# Side-chain swaps in a minibinder against a restriction endonuclease subunit R

The site on restriction endonuclease subunit R from Flavobacteriales posed the problem of gripping a surface made largely of loops. Prolines, leucines and aromatic rings lay among polar side chains and exposed backbone, so a binder had to cover nonpolar patches while accommodating their polar neighbours. The starting design, a 64-residue minibinder, approached it with two helices and a C-terminal loop. All structures and binding effects described here were computed, and none was measured.

Target, possibly a single domain of the subunit: MQLPELNFPVKYQFRLRKRENHPSIFCPLRKKWLVLTPEEWVRQHIIQYLIQNKNYSLTSMKAEHPVHINGLNQRIDLLVYSKSTPLILIECKKPSVPITQKTLDQAMRYNLIIKAKYIYLSNGFQHIIAEVNQTEQEGLIFHQELPSLSDFPA

Starting binder: MKLTKEERELYEFIKYFGPAYEKEYREFKRYAKKHGIEPTLESFARYLMKLIKKRGIGNFLRFR

Predicted complex (target, then binder):
């Protein structure tokens, strides 16, 4: 059975299994088997994209990072660090869900706490990459691709 | 029906993940009836891709 393709540069290889008619995918970041849902398929592609195409390591990533905002506990899908500094805040959706201004606004609210330099939003077909201007609270610069680790000298 | 590459990719996704799209497909069936569209997986994929492109923000990137 052939899994559906998403809009990424490469066909990545994944660890997949079926148990009791519940397809699962191994997440190397969380180090466990997860139910294979549309959103999890997108998230696992983003992880591979970061590793293979942008040269980030698994040790620089955190999944389901907690954030407390307006009295509510929320979780960020993925967070990428450069050393100990947040670099990329990532939110993903399943492919049927458009990435909208509401999506970006919510990510920006999370980023008031996190203070990552970039926001990356994706539904697997559309990708939005925004650089947050830390000297101007309202400034966003949209990019055509995510920064590579090599763009940041050690 | 002839699908674009993008529509075909979404079609394969819907076909594979079937039950995860049941709610969206019920909404699409209502839309399709109202607009005289035959409800198939192909027309559903086209419908979803149209929504993604219409409601999306900024400069959408297609990674290569």
């Amino acid at each position: 059975m052939q899994l559906p393709e998403l809009n990424f540069p490469v066909k990545y290889q994944f660890r997949l299994r079926k148990r009791e008619n519940h397809p699962s995918i191994f997440c190397p970041l969380r180090k466990k088997w997860l139910v294979l849902t549309p959103e999890e398929w997108v998230r696992q592609h983003i992880i591979q994209y970061l590793i293979q195409n942008k040269n980030y390591s698994l040790t620089s990533m955190k999944a389901e990072h907690p954030v407390h905002i307006n009295g509510l506990n929320q979780r960020i899908d993925l967070l990428v660090y450069s050393k100990s500094t947040p670099l990329i805040l990532i939110e993903c959706k399943k492919p049927s869900v458009p990435i909208t201004q509401k999506t970006l606004d919510q990510a920006m609210r999370y980023n008031l706490i996190i203070k990552a330099k970039y926001i990356y939003l994706s539904n697997g077909f559309q990708h939005i990459i925004a650089e947050v201007n830390q000297t101007e609270q309202e400034g966003l610069i949209f990019h055509q691709e995510l920064p590579s680790l090599s763009d940041f000298p050690a | 029906m002839k699908l674009t590459k993008e529509e075909r990719e979404l079609y394969e996704f819907i076909k594979y993940f079937g039950p995860a799209y049941e709610k969206e497909y019920r909404e699409f069936k209502r839309y399709a009836k109202k607009h005289g569209i035959e409800p198939t997986l192909e027309s559903f994929a086209r419908y979803l891709m149209k929504l993604i492109k219409k409601r999306g923000i900024g400069n959408f990137l297609r990674f290569r």

Each variant was built on, and compared with, the baseline, meaning the best design up to that point.

## The C-terminal loop and helix 2

In the variant with L to Y at position 61, predicted recognition of the target was greatly improved over the starting design. The leucine had rested against target I129 and Q144, whereas the tyrosine gave up those contacts and hydrogen-bonded to the backbone of target N7. Tyrosine offers a hydroxyl that leucine lacks, and a new polar anchor may explain the gain. This variant became the baseline.

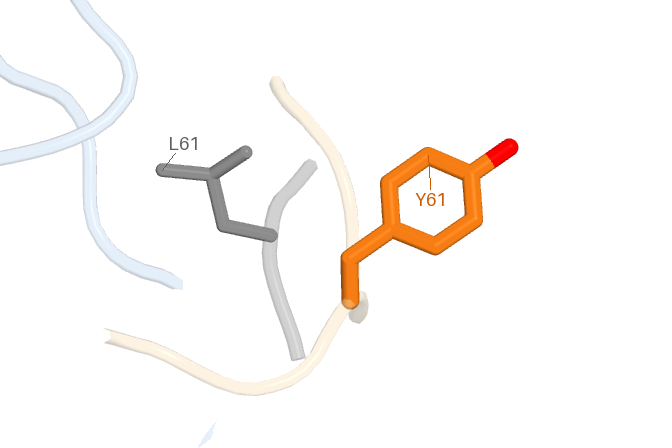
L to Y at position 61, with the old binder laid onto the new pose and no target residue near enough to draw; close-ups show old side chains in gray, new ones in orange and target residues in blue. In every panel, a dashed line is a polar contact in that particular model; a bond that most other predictions lack is treated as absent in the text.

Swapping L to I at position 51 left the binder about as sticky toward the target as before, in the model. Leucine had only grazed target P98, and isoleucine settled against it. The closer fit between these similar nonpolar groups apparently added little, and the swap was not retained.

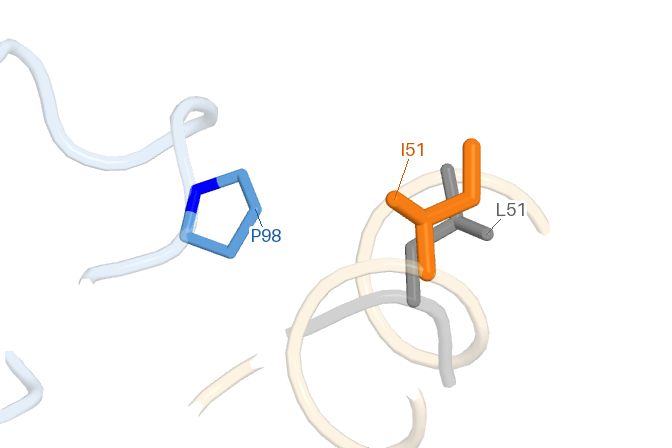
L to I at position 51, beside target P98.

Introduced together, N to K at position 59 and R to F at position 64 compromised the predicted affinity. Position 59 stayed at the fringe of the interface. The arginine had hydrogen-bonded to the backbone of target Y49 and lain against E145, while phenylalanine merely brushed P9. Binder F63 also lost target Y120 and I129, suggesting a disturbed tail. The pair was discarded.

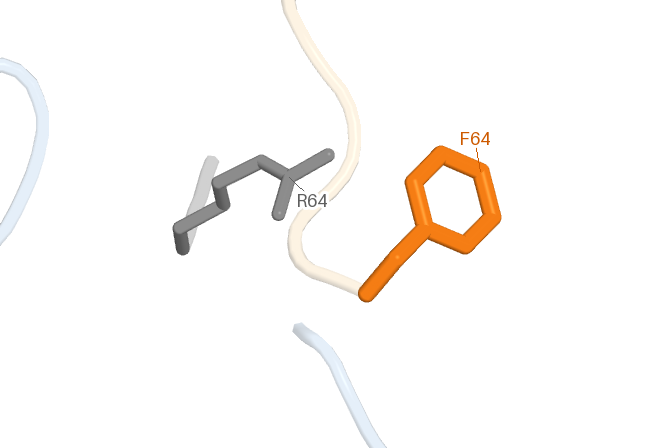
R to F at position 64, with the old binder laid onto the new pose and no target residue near enough to draw.

## Helix 1 and the binder loop

After E to A at position 9 and F to D at position 60, the computed affinity was lower. Alanine kept the contact with target F125 and removed a negative charge near target E5, which should have been harmless. Aspartate, however, found no stable partner where the phenylalanine had covered target F125 and Q126. That lost cover was the likelier cause, although neither swap was isolated. The baseline stood.

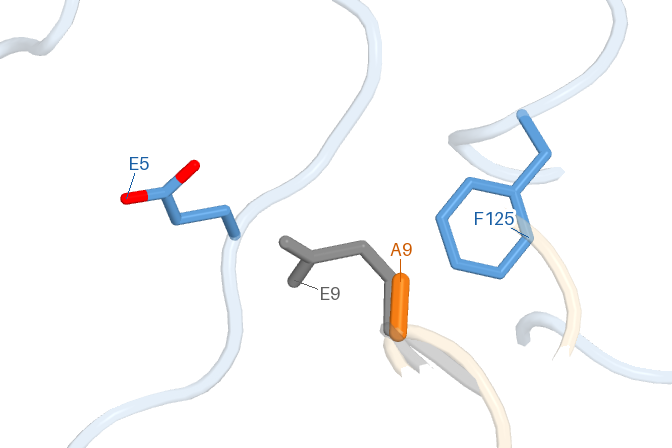
E to A at position 9, with target E5 and F125.

With Y to Q at position 16 and P to R at position 19, modelled recognition was far poorer than in the baseline. The tyrosine had lain across target M1, L3 and P4, a nonpolar stretch ill suited to glutamine, while the proline had made no lasting contact. The variant could not be placed reliably on the target, so its new contacts were unknown, and it was dropped.

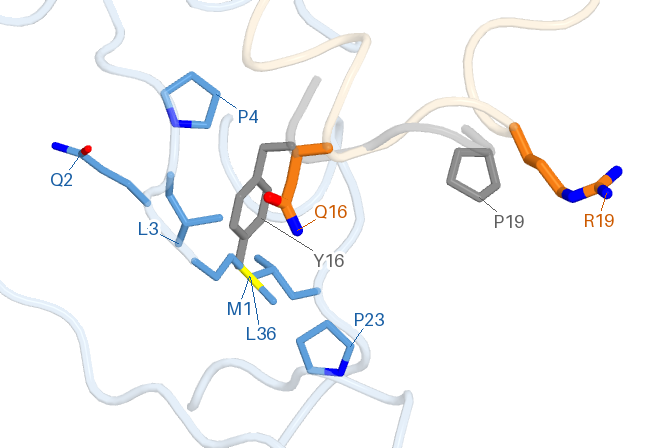
Y to Q at position 16 and P to R at position 19, with target M1 to P4, P23 and L36.

Combining Y to A at position 16 with F to L at position 60 rendered the binder much less sticky in the prediction. Leucine preserved the contacts with target F125 and Q126, but alanine reached only P4, leaving M1 and L3 uncovered. This pointed to a need for a broad side chain at position 16, without clearing the other swap. Neither was kept.

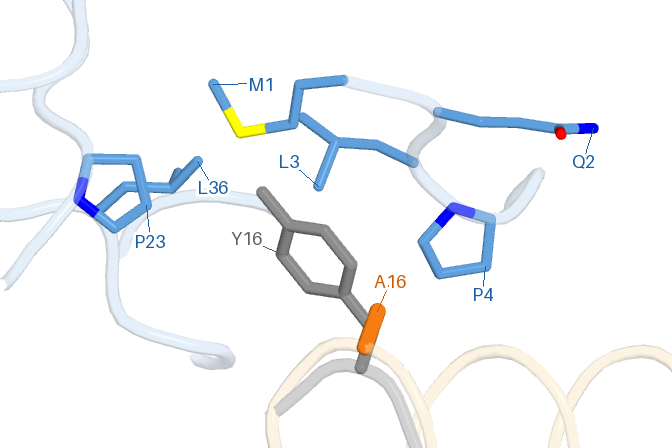
Y to A at position 16, with target M1 to P4, P23 and L36.

The pair I to S at position 52 and I to A at position 57 gave a severely compromised predicted affinity and was rejected. Binder I52 had contacted target S96, P98 and Q126. Binder I57 had sat against target T100, Q101, L104 and I128, with a backbone-to-backbone hydrogen bond to I99. No dependable pose emerged, plausibly because both swaps removed nonpolar bulk from adjoining patches.

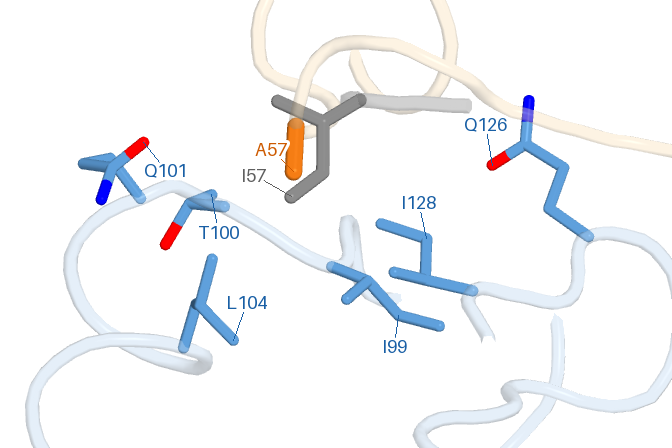
I to A at position 57, with target I99, T100, Q101, L104, Q126 and I128.

After L to E at position 10 and F to L at position 63, the expected affinity was much lower. Glutamate only skimmed target P95 and F125, nonpolar rings that had suited the original leucine. At position 63, leucine retained target F8, Y49, Y120 and H127 but lost I129. Binder R62 gained contacts with target L6 and N7, while binder Y61 lost its hydrogen bond to N7. Either swap could have been responsible, and both were set aside.

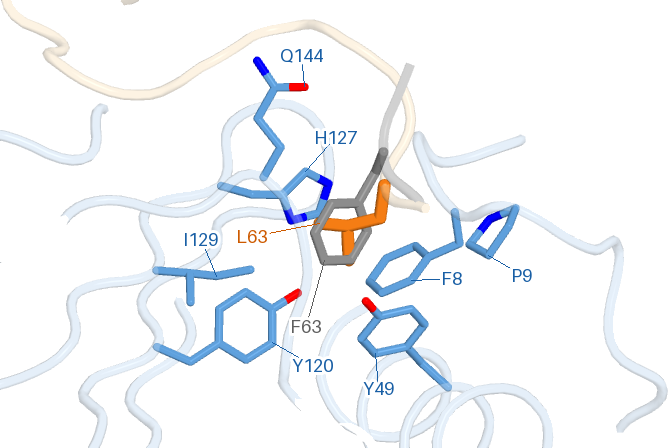
F to L at position 63, with target F8, P9, Y49, Y120, H127, I129 and Q144.

## The target loop from K94 to Q101 and neighbouring patches

In the variant carrying E to K at position 24 and R to Q at position 55, predicted recognition was far poorer. Glutamine still lay on target P98, as arginine had. Lysine, by contrast, lost the glutamate's salt bridge to target K94 and hydrogen bond to S96, and binder Y21 slipped off target P38 and K94. Placing a positive charge opposite a target lysine was the more evident liability. The baseline was unchanged.

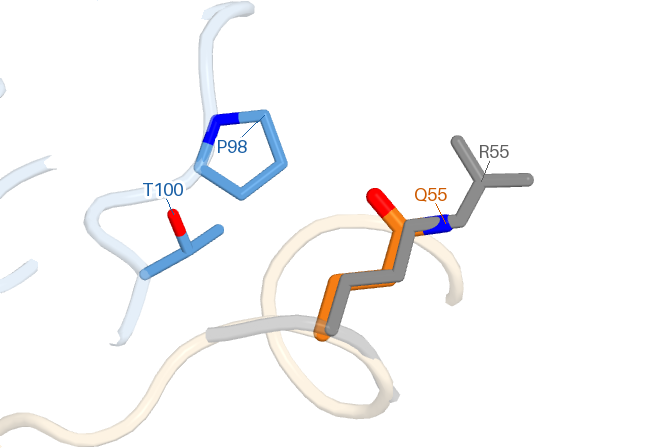
R to Q at position 55, with target P98 and T100.

Swapping L to V at position 51 and I to Y at position 57 made the modelled binder much less sticky. Valine rested on target P98. Tyrosine kept all the isoleucine's contacts, reached target F142 and hydrogen-bonded to Q101. These added contacts did not explain the decline, though the large ring may have strained the fit. The variant was not carried forward.

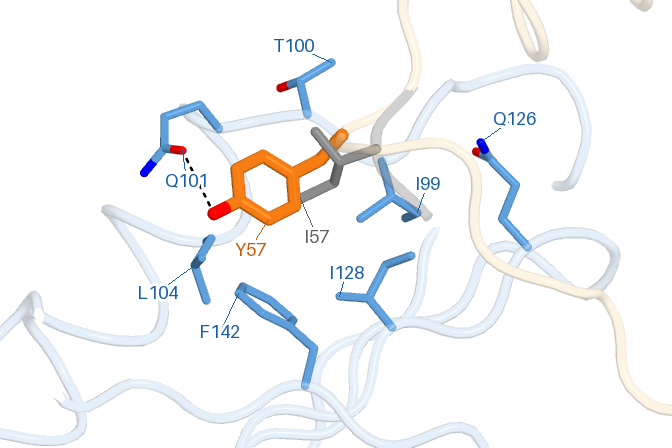
I to Y at position 57, with target I99, T100, Q101, L104, Q126, I128 and F142.

Introduced into the binder, F to H at position 17 and I to R at position 52 sharply reduced the computed affinity. The phenylalanine had covered target P4, L36, T37 and P38, and the isoleucine had adjoined P98. Both swaps put polar groups onto largely nonpolar surface, which may be why the binding pose became uncertain. Both were abandoned.

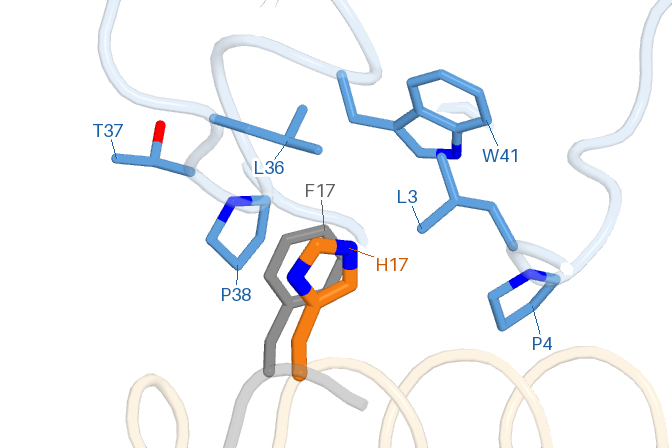
F to H at position 17, with target L3, P4, L36, T37, P38 and W41.

After Y to D at position 21 and F to Q at position 63, the predicted affinity was far lower. Binder Y21 had spanned target P38, K94 and S96, while binder F63 had nestled among target F8, Y49, Y120, H127 and I129. Losing two rings at once presumably removed too much packing, and no trustworthy complex was obtained. The baseline remained.

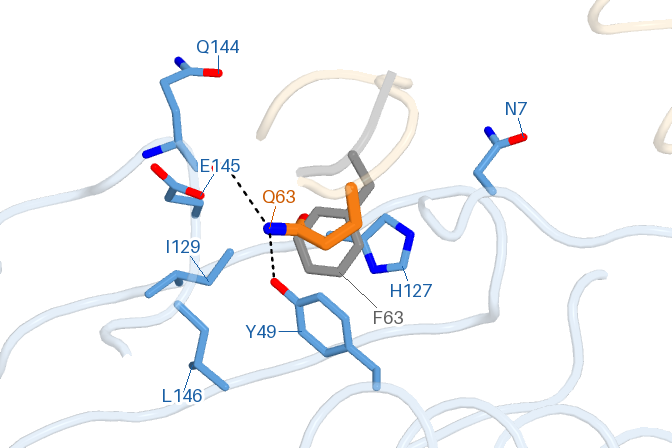
F to Q at position 63, with target N7, Y49, H127, I129 and Q144 to L146.

With Y to Q at position 16 and I to R at position 52, computed recognition was again far poorer, and the variant was dropped. Its pose was unresolved, as in the earlier variants containing either swap. Cover of the target's N-terminus and of P98 was probably lost, but each swap's share remained unknown.

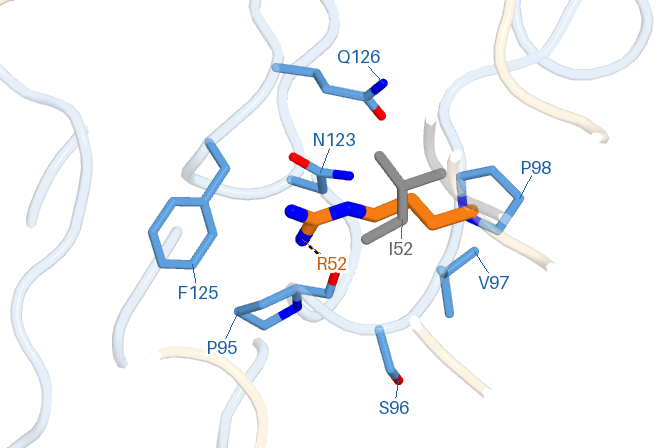
I to R at position 52, with target P95 to P98, N123, F125 and Q126.

## The binder's C-terminus

On its own, R to F at position 64 rendered the binder less sticky in the model. The ring met target N7, F8, P9, Y49 and H127, but the arginine's hydrogen bond to the Y49 backbone vanished, and binder F63 again lost target Y120 and I129. The new ring may have competed with its neighbour for one patch. This swap could by itself account for the earlier decline alongside lysine at position 59, and arginine was retained.

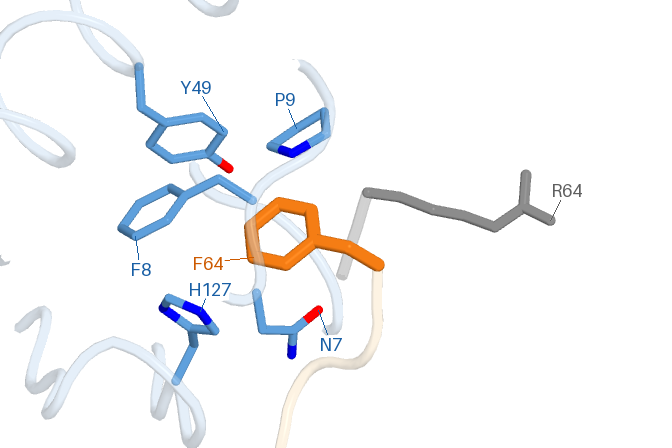
R to F at position 64, with the old binder laid onto the new pose, near target N7, F8, P9, Y49 and H127.

Together, G to F at position 56 and F to L at position 63 gave a heavily compromised predicted affinity. The new phenylalanine lay on target Q126, but replacing glycine may have restricted the loop's backbone. Leucine held target F8, Y49 and H127 while losing N7, Y120 and I129. New hydrogen bonds from binder Y61 and R62 to the target backbone evidently did not compensate, and the pair was rejected.

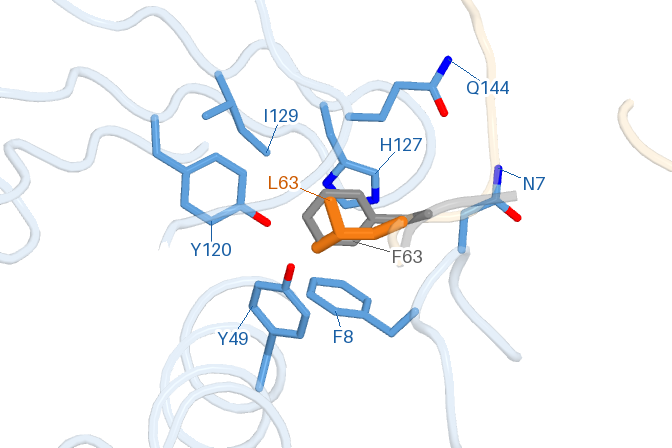
F to L at position 63, with target N7, F8, Y49, Y120, H127, I129 and Q144.

## Helix 1 and its surroundings

After F to R at position 13 and Y to W at position 16, the modelled affinity was much lower, and the binder could not be positioned with any certainty. Binder F13 had sat among target P4, L6, P38, W41 and P95, an unfavourable setting for a long, charged side chain. Tryptophan may also have fitted the target's N-terminus less well than tyrosine. Neither swap was adopted.

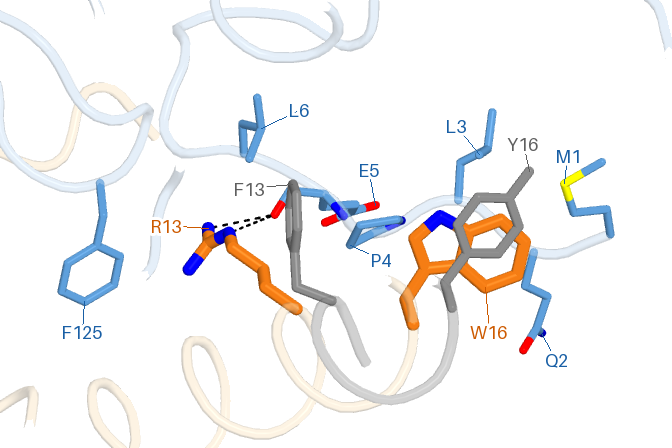
F to R at position 13 and Y to W at position 16, with target M1 to L6 and F125.

In the variant with E to L at position 9 and L to M at position 10, predicted recognition was greatly improved. Leucine packed against target E5 and F125, removing the like-charge pairing with E5. Methionine kept target P95 and F125, and binder M49 now reached F125 too. Relief of repulsion and fuller cover of that ring probably both helped, though the swaps were not separated. This became the baseline.

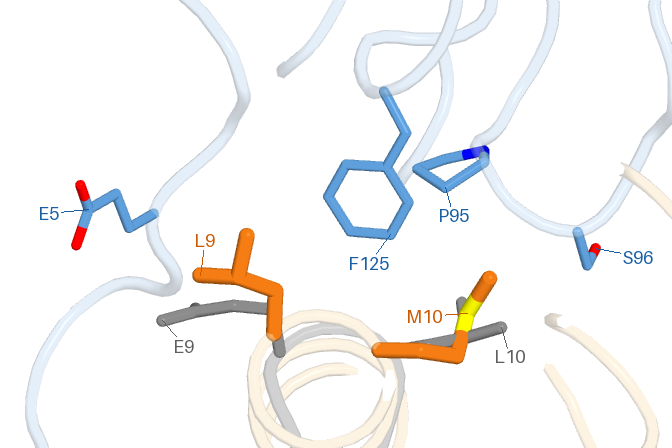
E to L at position 9 and L to M at position 10, with target E5, P95, S96 and F125.

Swapping E to P at position 12 left the binder far less sticky, according to the prediction. Proline made fuller contact with target P4 than glutamate had, and binder F13 gained target F125. However, binder L9, F13 and F17 lost target E5, P38 and W41, respectively. Proline cannot donate a helical backbone hydrogen bond and probably distorted helix 1, so glutamate stayed.

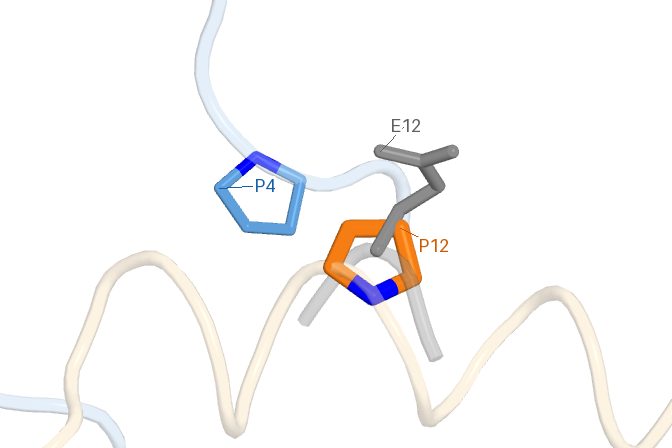
E to P at position 12, beside target P4.

Introduced together, F to H at position 13 and I to L at position 57 gave an improved predicted affinity. Histidine kept only target P38 and P95, while leucine preserved the isoleucine's contacts and added Q101. Binder F63 gained target P9 but lost Y120 and I129, and binder R64 lost its bond to target Y49. The contacts offered no clear explanation, and neither swap could be credited alone. Both were carried forward.

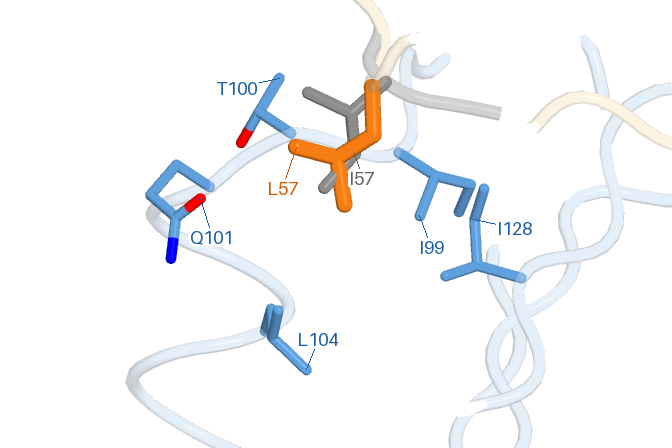
I to L at position 57, with target I99, T100, Q101, L104 and I128.

## The complete interface

That variant was the best overall, with a confidently modelled interface and far better predicted binding than the start. It differed by carrying L9, M10, H13, L57 and Y61.

Final binder: MKLTKEERLMYEHIKYFGPAYEKEYREFKRYAKKHGIEPTLESFARYLMKLIKKRGLGNFYRFR

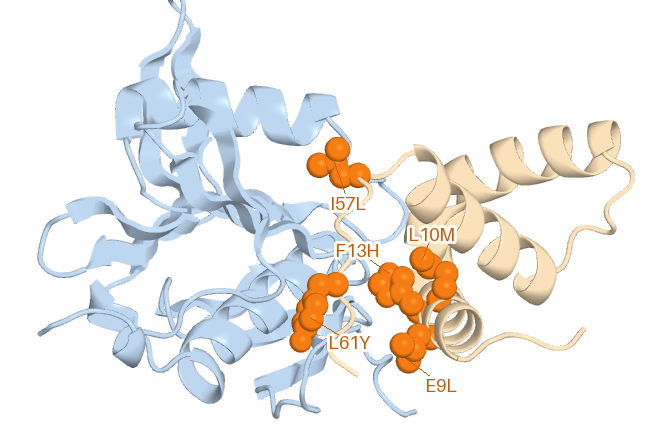
The final complex, with the target in pale blue, the binder in pale orange and the changed side chains as orange spheres.

The predictions favoured broad, mostly nonpolar coverage secured by a few polar anchors, although many preferences rested on paired swaps. On helix 1, they favoured binder Y16 over the target's N-terminus, F17 and Y21 around target P38, and nonpolar residues at positions 9 and 10 beside target F125. Position 13 accepted either phenylalanine or histidine. Further along, they favoured aliphatic side chains at binder positions 52 and 57, near target P98 and L104, with binder F60 on target F125 and binder F63 among target F8, Y49 and H127.

The favoured polar anchors were binder E24 opposite target K94, Y61 at the backbone of target N7, and R64, which finally formed a salt bridge with target E5. The predictions argued against like charges facing target E5 or K94, charged or truncated side chains on the nonpolar patches, proline within helix 1, and extra rings at binder positions 56, 57 or 64, even where these added contacts.